A tyrosine next to a proline marks this site, on a loop that runs out of a glutamate-rich helix. The target is a polymerase nucleotidyl transferase domain-containing protein from Thermodesulfobacteriales, and the binder is a helical minibinder of 63 residues. All structures and binding outcomes here come from computed predictions, not measurements.

Target sequence: MANNNKWTQKLRKLLNEFCEKNKVEEVEVYLFGSRAWGKPMRASDFDLVIKGPSYIISELREFLEESTFPYEVDVVWWEELSDELRKKILTQGEKWI

Starting binder: SALMRVVRAVEREAERLGREYGPKAARHLANIVRRVKRRVRERERDPARLLRIASGLISNLLA

The predicted pose of the binder on its target:
Amino acid sequence: MANNNKWTQKLRKLLNEFCEKNKVEEVEVYLFGSRAWGKPMRASDFDLVIKGPSYIISELREFLEESTFPYEVDVVWWEELSDELRKKILTQGEKWI
Amino acid sequence: SALMRVVRAVEREAERLGREYGPKAARHLANIVRRVKRRVRERERDPARLLRIASGLISNLLA
């Protein structure tokens, strides 16, 4: 998957819309995986990790599912990641929120 | 049902467009088909809305 700046920006805009509509505060969102550090080992086109309350995961997944964003977005909760992947995200990921 | 007729139509169109646009597009179109099927499995009951969403996904992909 090539780095598509147009669709990356559209996804960031969708995330901001989600947070505004749902009054979401005190969350961090990182882009990781192929769009952050190169060749993907995951099937999704975009990989996002959410550091915050777990209910946000299902709500964001539903928001994205209801959109017409054409690429696959994997939304993962920070607490479900290995320590090794968390470290990689903090050093090589891209913080969006 | 009318929902399943929409799903089958989306499958046929995705297959046709995949042949036209090549293997990378075909992969993304297959993912769109899976999203459409999941929507029907989970909650969608309005065939017209399903068709609008599927058309929007495909249009955005190929734009």
């Amino acid at each position: 998957m090539a780095n598509n700046n147009k669709w990356t920006q559209k996804l960031r805009k969708l995330l901001n819309e989600f947070c505004e509509k749902n009054k979401v505060e005190e969350v961090e969102v990182y882009l990781f995986g192929s769009r952050a550090w190169g060749k993907p080992m995951r099937a999704s086109d975009f990989d996002l990790v959410i550091k915050g309350p777990s209910y946000i995961i299902s709500e964001l997944r539903e928001f994205l599912e209801e959109s017409t964003f054409p690429y696959e977005v994997d939304v993962v909760w920070w607490e479900e990641l290995s320590d090794e992947l968390r470290k990689k995200i903090l050093t090589q990921g891209e913080k969006w929120i | 049902s009318a929902l399943m007729r929409v799903v089958r139509a989306v499958e046929r169109e995705a297959e046709r467009l995949g042949r036209e646009y090549g293997p990378k597009a075909a992969r993304h179109l297959a993912n769109i088909v899976r999203r459409v099927k999941r929507r029907v499995r989970e909650r969608e009951r309005d065939p017209a809305r399903l068709l609008r969403i599927a058309s929007g996904l495909i249009s955005n992909l190929l734009a």

Each variant is compared with the template, the best design up to that point.

## L61I

What does L61I do in binder helix 3, where leucine rests against target P70 and Y71? It is predicted to weaken binding. Isoleucine touches the same residues, while binder R34 gains a salt bridge to target E72 and binder R38 loses one to target E65. Branching nearer the backbone may shift the fit.

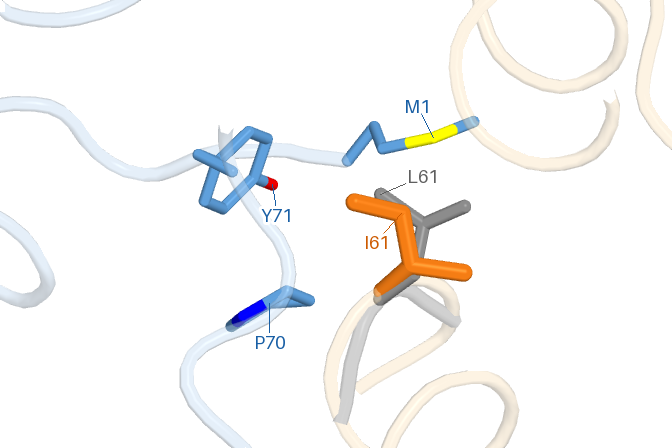
L61I near target M1, P70 and Y71, with the old side chain gray, the new one orange and target residues blue. In every panel, a dashed line is a polar contact in that particular model; a bond that most other predictions lack is treated as absent in the text.

## R38Q

R38, in binder helix 2, forms a salt bridge with target E65, so how does R38Q fare? The variant is a far poorer predicted binder. It has no reliable placement on the target, suggesting that positive charge matters beside this acidic helix.

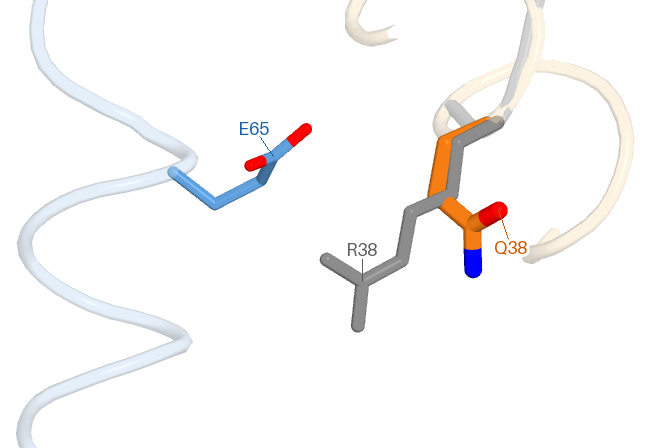
R38Q laid onto the earlier design's pose, with target E65.

## L61F

What happens when L61F puts an aromatic ring where the binder's leucine meets target P70 and Y71? The modelled interface deteriorates sharply. No convincing bound arrangement emerges, perhaps because the ring is too bulky for the space.

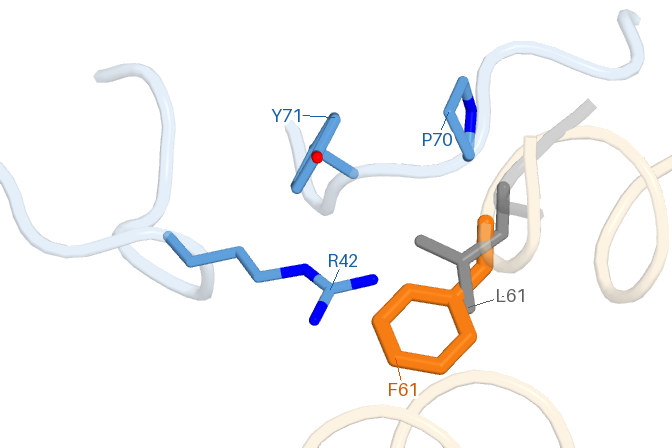
L61F with target R42, P70 and Y71.

## E42K

E42, in binder helix 2, has no lasting target contact, so what follows from the charge reversal E42K? The modelled interface improves, and this variant becomes the template. K42 forms a salt bridge with target E62, though the benefit may come from removing a negative charge near an acidic surface.

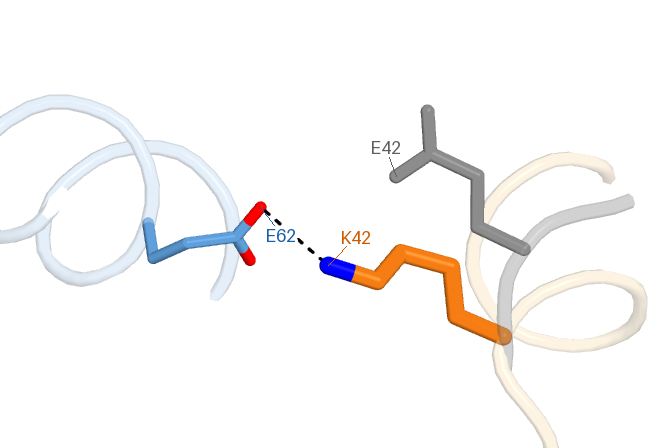
E42K with target E62.

## H28K

How does H28K affect binder helix 2, where histidine lies against target M1 and Y71? The variant is expected to be a weaker binder. Lysine still touches Y71 and takes over the salt bridge to target D45 from binder R27, while binder A25 now meets M1. Histidine's flat ring may suit this patch better than a flexible chain.

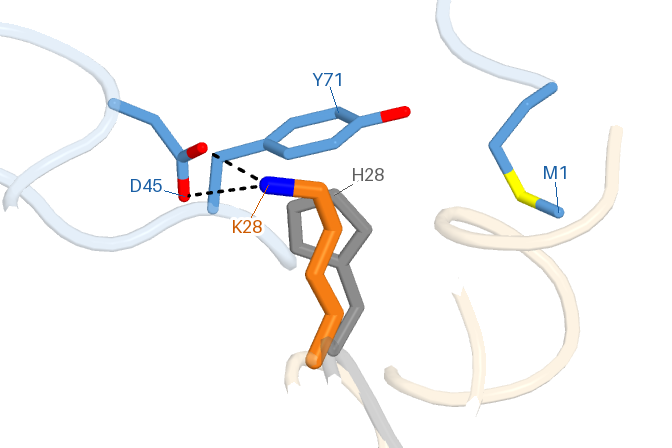
H28K among target M1, D45 and Y71.

## I32T

I32, in binder helix 2, only grazes target P70, so what comes of I32T? The substitution is predicted to weaken binding greatly, and the binder's placement becomes uncertain. So slight a contact does not explain this. A smaller, polar side chain may disturb the binder's own packing.

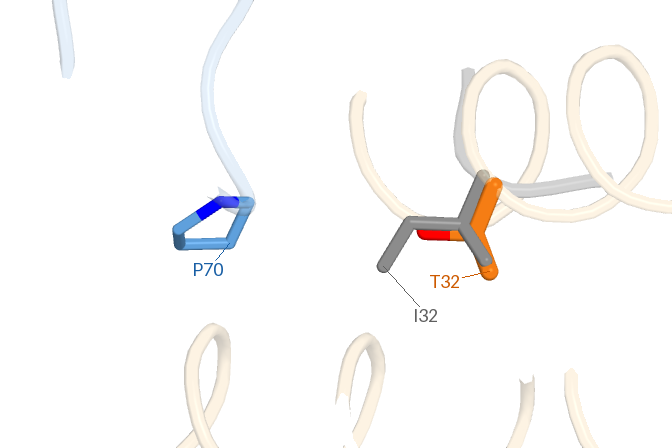
I32T beside target P70.

## L61F with K42

With K42 in the template, what does L61F do at the binder's contact with target P70 and Y71? It again gives a much poorer predicted binder. As before, no dependable complex appears, consistent with a space shaped for leucine.

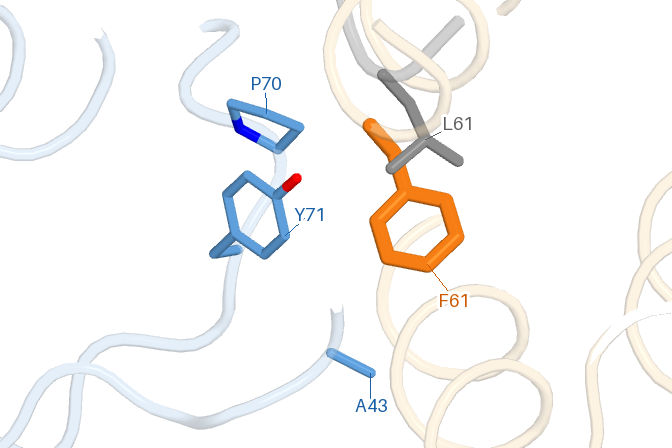
L61F with target A43, P70 and Y71.

## G56E

What does G56E bring to binder helix 3, where glycine just brushes target T68? It is predicted to strengthen binding and joins K42 in the template. Glutamate lies against T68 and hydrogen-bonds to it, although binder N60 loses a hydrogen bond to T68 and binder R35 its salt bridge to target E65. A side chain here probably adds useful packing and steadies the helix.

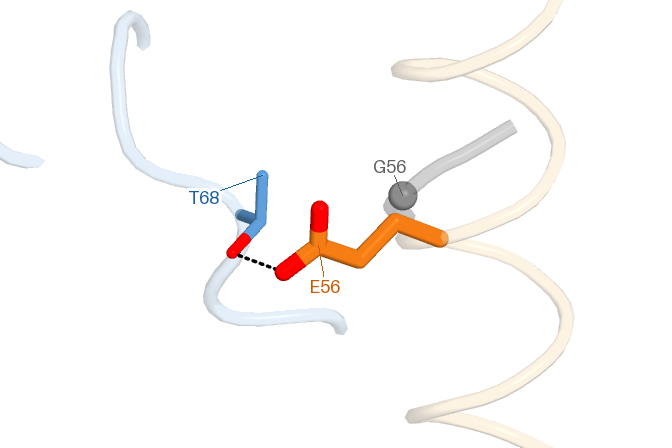
G56E beside target T68.

## K24F

K24, in binder helix 2, has no regular partner on the target, so how does K24F turn out? The modelled interface deteriorates. Phenylalanine settles against target R42 and A43, and binder R35 regains its salt bridge to target E65, while binder R38 loses its packing there. These contacts offer no clear explanation.

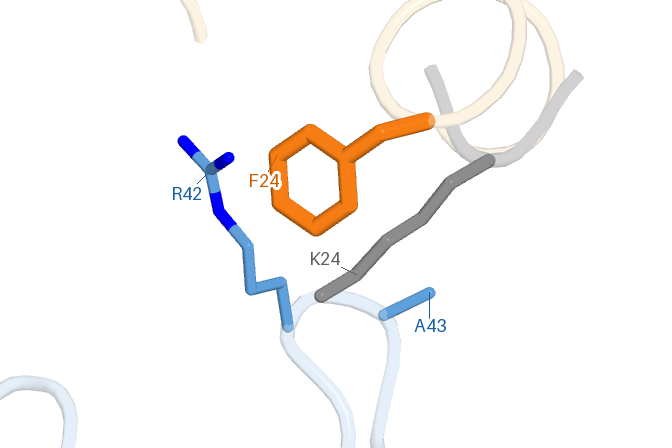
K24F with target R42 and A43.

## R35K

What is the effect of R35K in binder helix 2, where arginine hydrogen-bonds to the backbone of target L64, E65, S67 and F69? A far weaker binder is expected. The variant finds no trustworthy position on the target. Lysine keeps the charge but probably cannot reproduce the hydrogen bonds of arginine's broad guanidinium group.

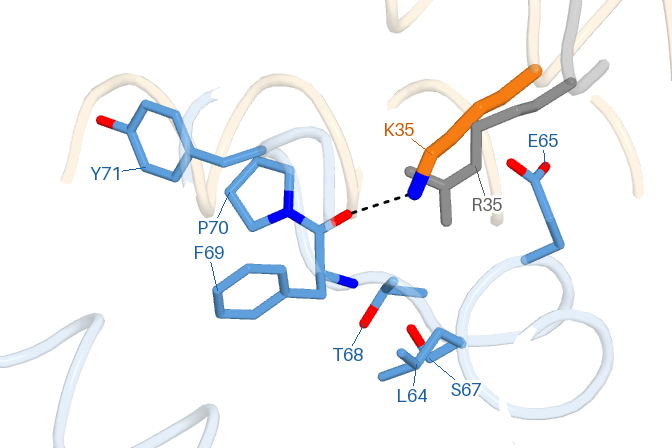
R35K with target L64, E65 and S67 through Y71.

## R27L

R27, in binder helix 2, pairs with target D45 and hydrogen-bonds to the backbone of target A43, so what does R27L do? Predicted binding is about the same, and the template keeps arginine. Leucine makes no persistent contact, which suggests that these polar interactions contribute little overall.

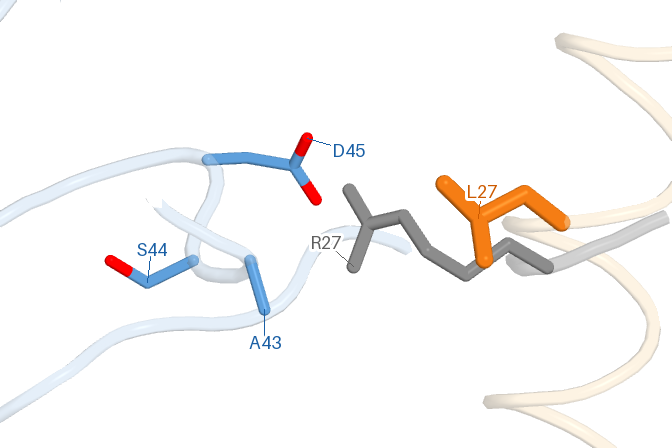
R27L near target A43, S44 and D45.

## R35S

What if R35S puts a small hydroxyl side chain where the binder's arginine engages the backbone of target L64, E65, S67 and F69? The modelled interface deteriorates severely, leaving the bound arrangement in doubt. Serine is probably too short and, like lysine, lacks the guanidinium group.

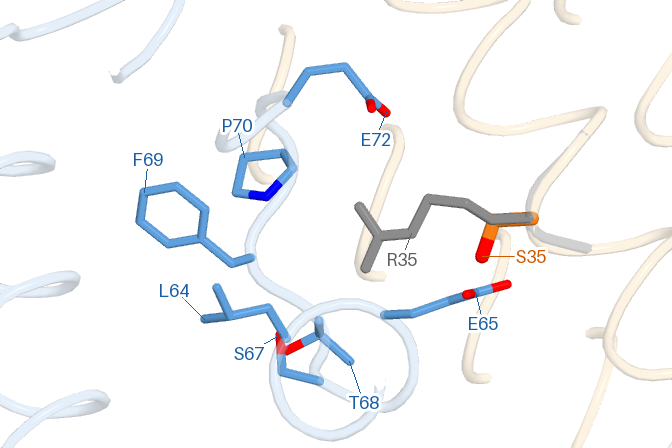
R35S laid onto the earlier design's pose, with target residues including L64, E65, S67 and F69.

## E56D

Binder E56 touches and hydrogen-bonds to target T68, so how does the shorter E56D compare? The modelled interface is about as good, and E56 stays in the template. Aspartate keeps the packing without the hydrogen bond, implying that having a side chain here matters more than that bond.

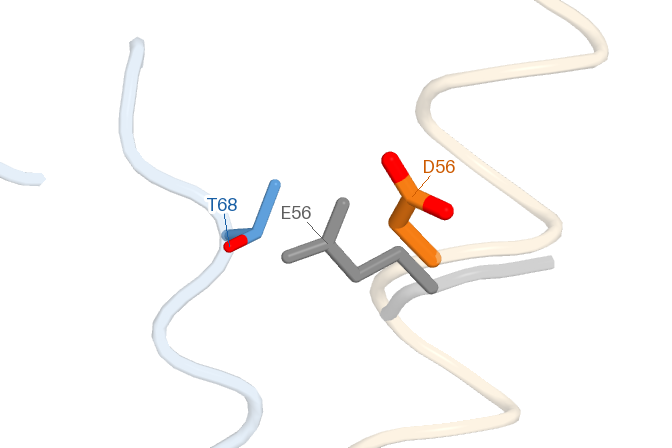
E56D beside target T68.

## I53W

What results from I53W in binder helix 3, where isoleucine makes no consistent target contact? The variant is a better predicted binder and becomes the template. Tryptophan hydrogen-bonds to the backbone of target E66 and S67, and binder N60 recovers its bond to target T68. Binder R38 loses packing against target E65, and binder R39 a hydrogen bond to the backbone of target E66. The likely advantage is that the large indole, with its NH donor, reaches backbone that isoleucine cannot.

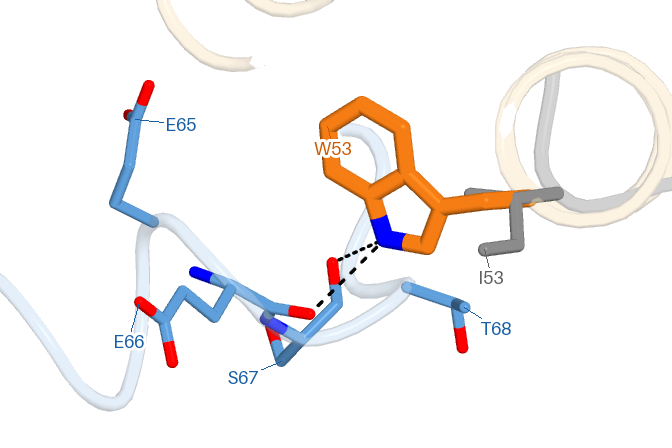
I53W with target E65, E66, S67 and T68.

## K42N

Binder K42 forms a salt bridge with target E62, so what happens with the neutral K42N? Expected binding hardly changes, and the template retains lysine. Asparagine has no stable contact, but binder R38 now pairs with E62 and leans on target E65. That may compensate, or avoiding a negative charge here may be enough.

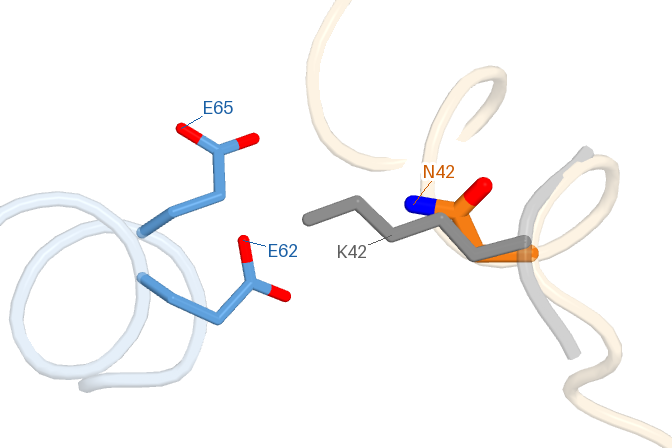
K42N near target E62 and E65.

## R39Y

How does R39Y fare in binder helix 2, where arginine now only skims target E66? It is predicted to weaken binding and is not kept. Tyrosine does sit against E66, but this probably fails to make up for losing a positive charge near the acidic helix.

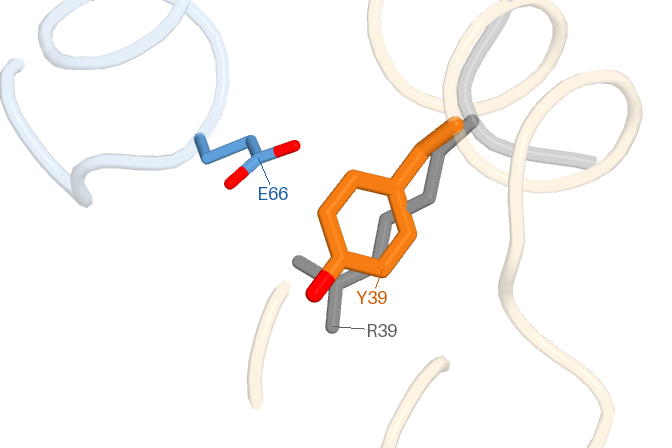
R39Y beside target E66.

## What does this target want from a binder?

The best design carries E42K, I53W and G56E. It is a far better predicted binder than the start, and its interface is modelled with confidence.

Final binder: SALMRVVRAVEREAERLGREYGPKAARHLANIVRRVKRRVRKRERDPARLLRWASELISNLLA

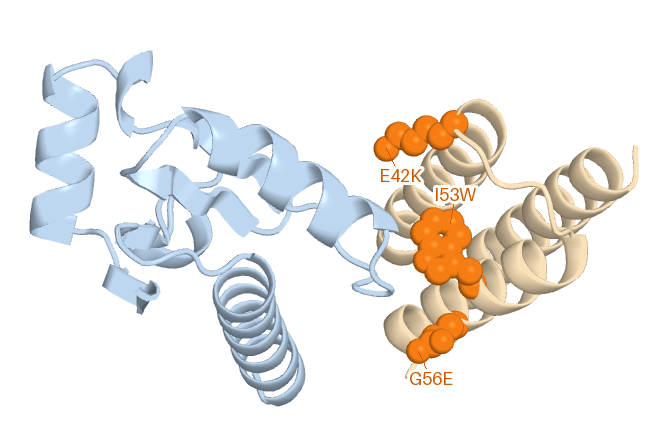
The final complex, with the target pale blue, the binder pale orange and the side chains changed by E42K, I53W and G56E as orange spheres.

On binder helix 2, the predictions favor arginine at 35, bonding to the target backbone where helix turns into loop. They also favor arginines at 38 and 39, and lysine or neutral asparagine over glutamate at 42, near target E62, E65 and E66. Histidine is preferred at 28, against target Y71, and isoleucine at 32, while position 27 tolerates leucine.

On binder helix 3, they favor tryptophan at 53 to reach the target backbone, glutamate or aspartate at 56 against target T68, and leucine at 61 on target P70 and Y71. Binder N31, R34, L57 and N60 also make contacts in the final model, but no variant tests them.

The predictions argue most strongly against lysine or serine at binder position 35, glutamine at 38, threonine at 32 and phenylalanine at 61. They also disfavor isoleucine at 61, lysine at 28, and the aromatic rings tried at 24 and 39, even though those rings add contact with the target.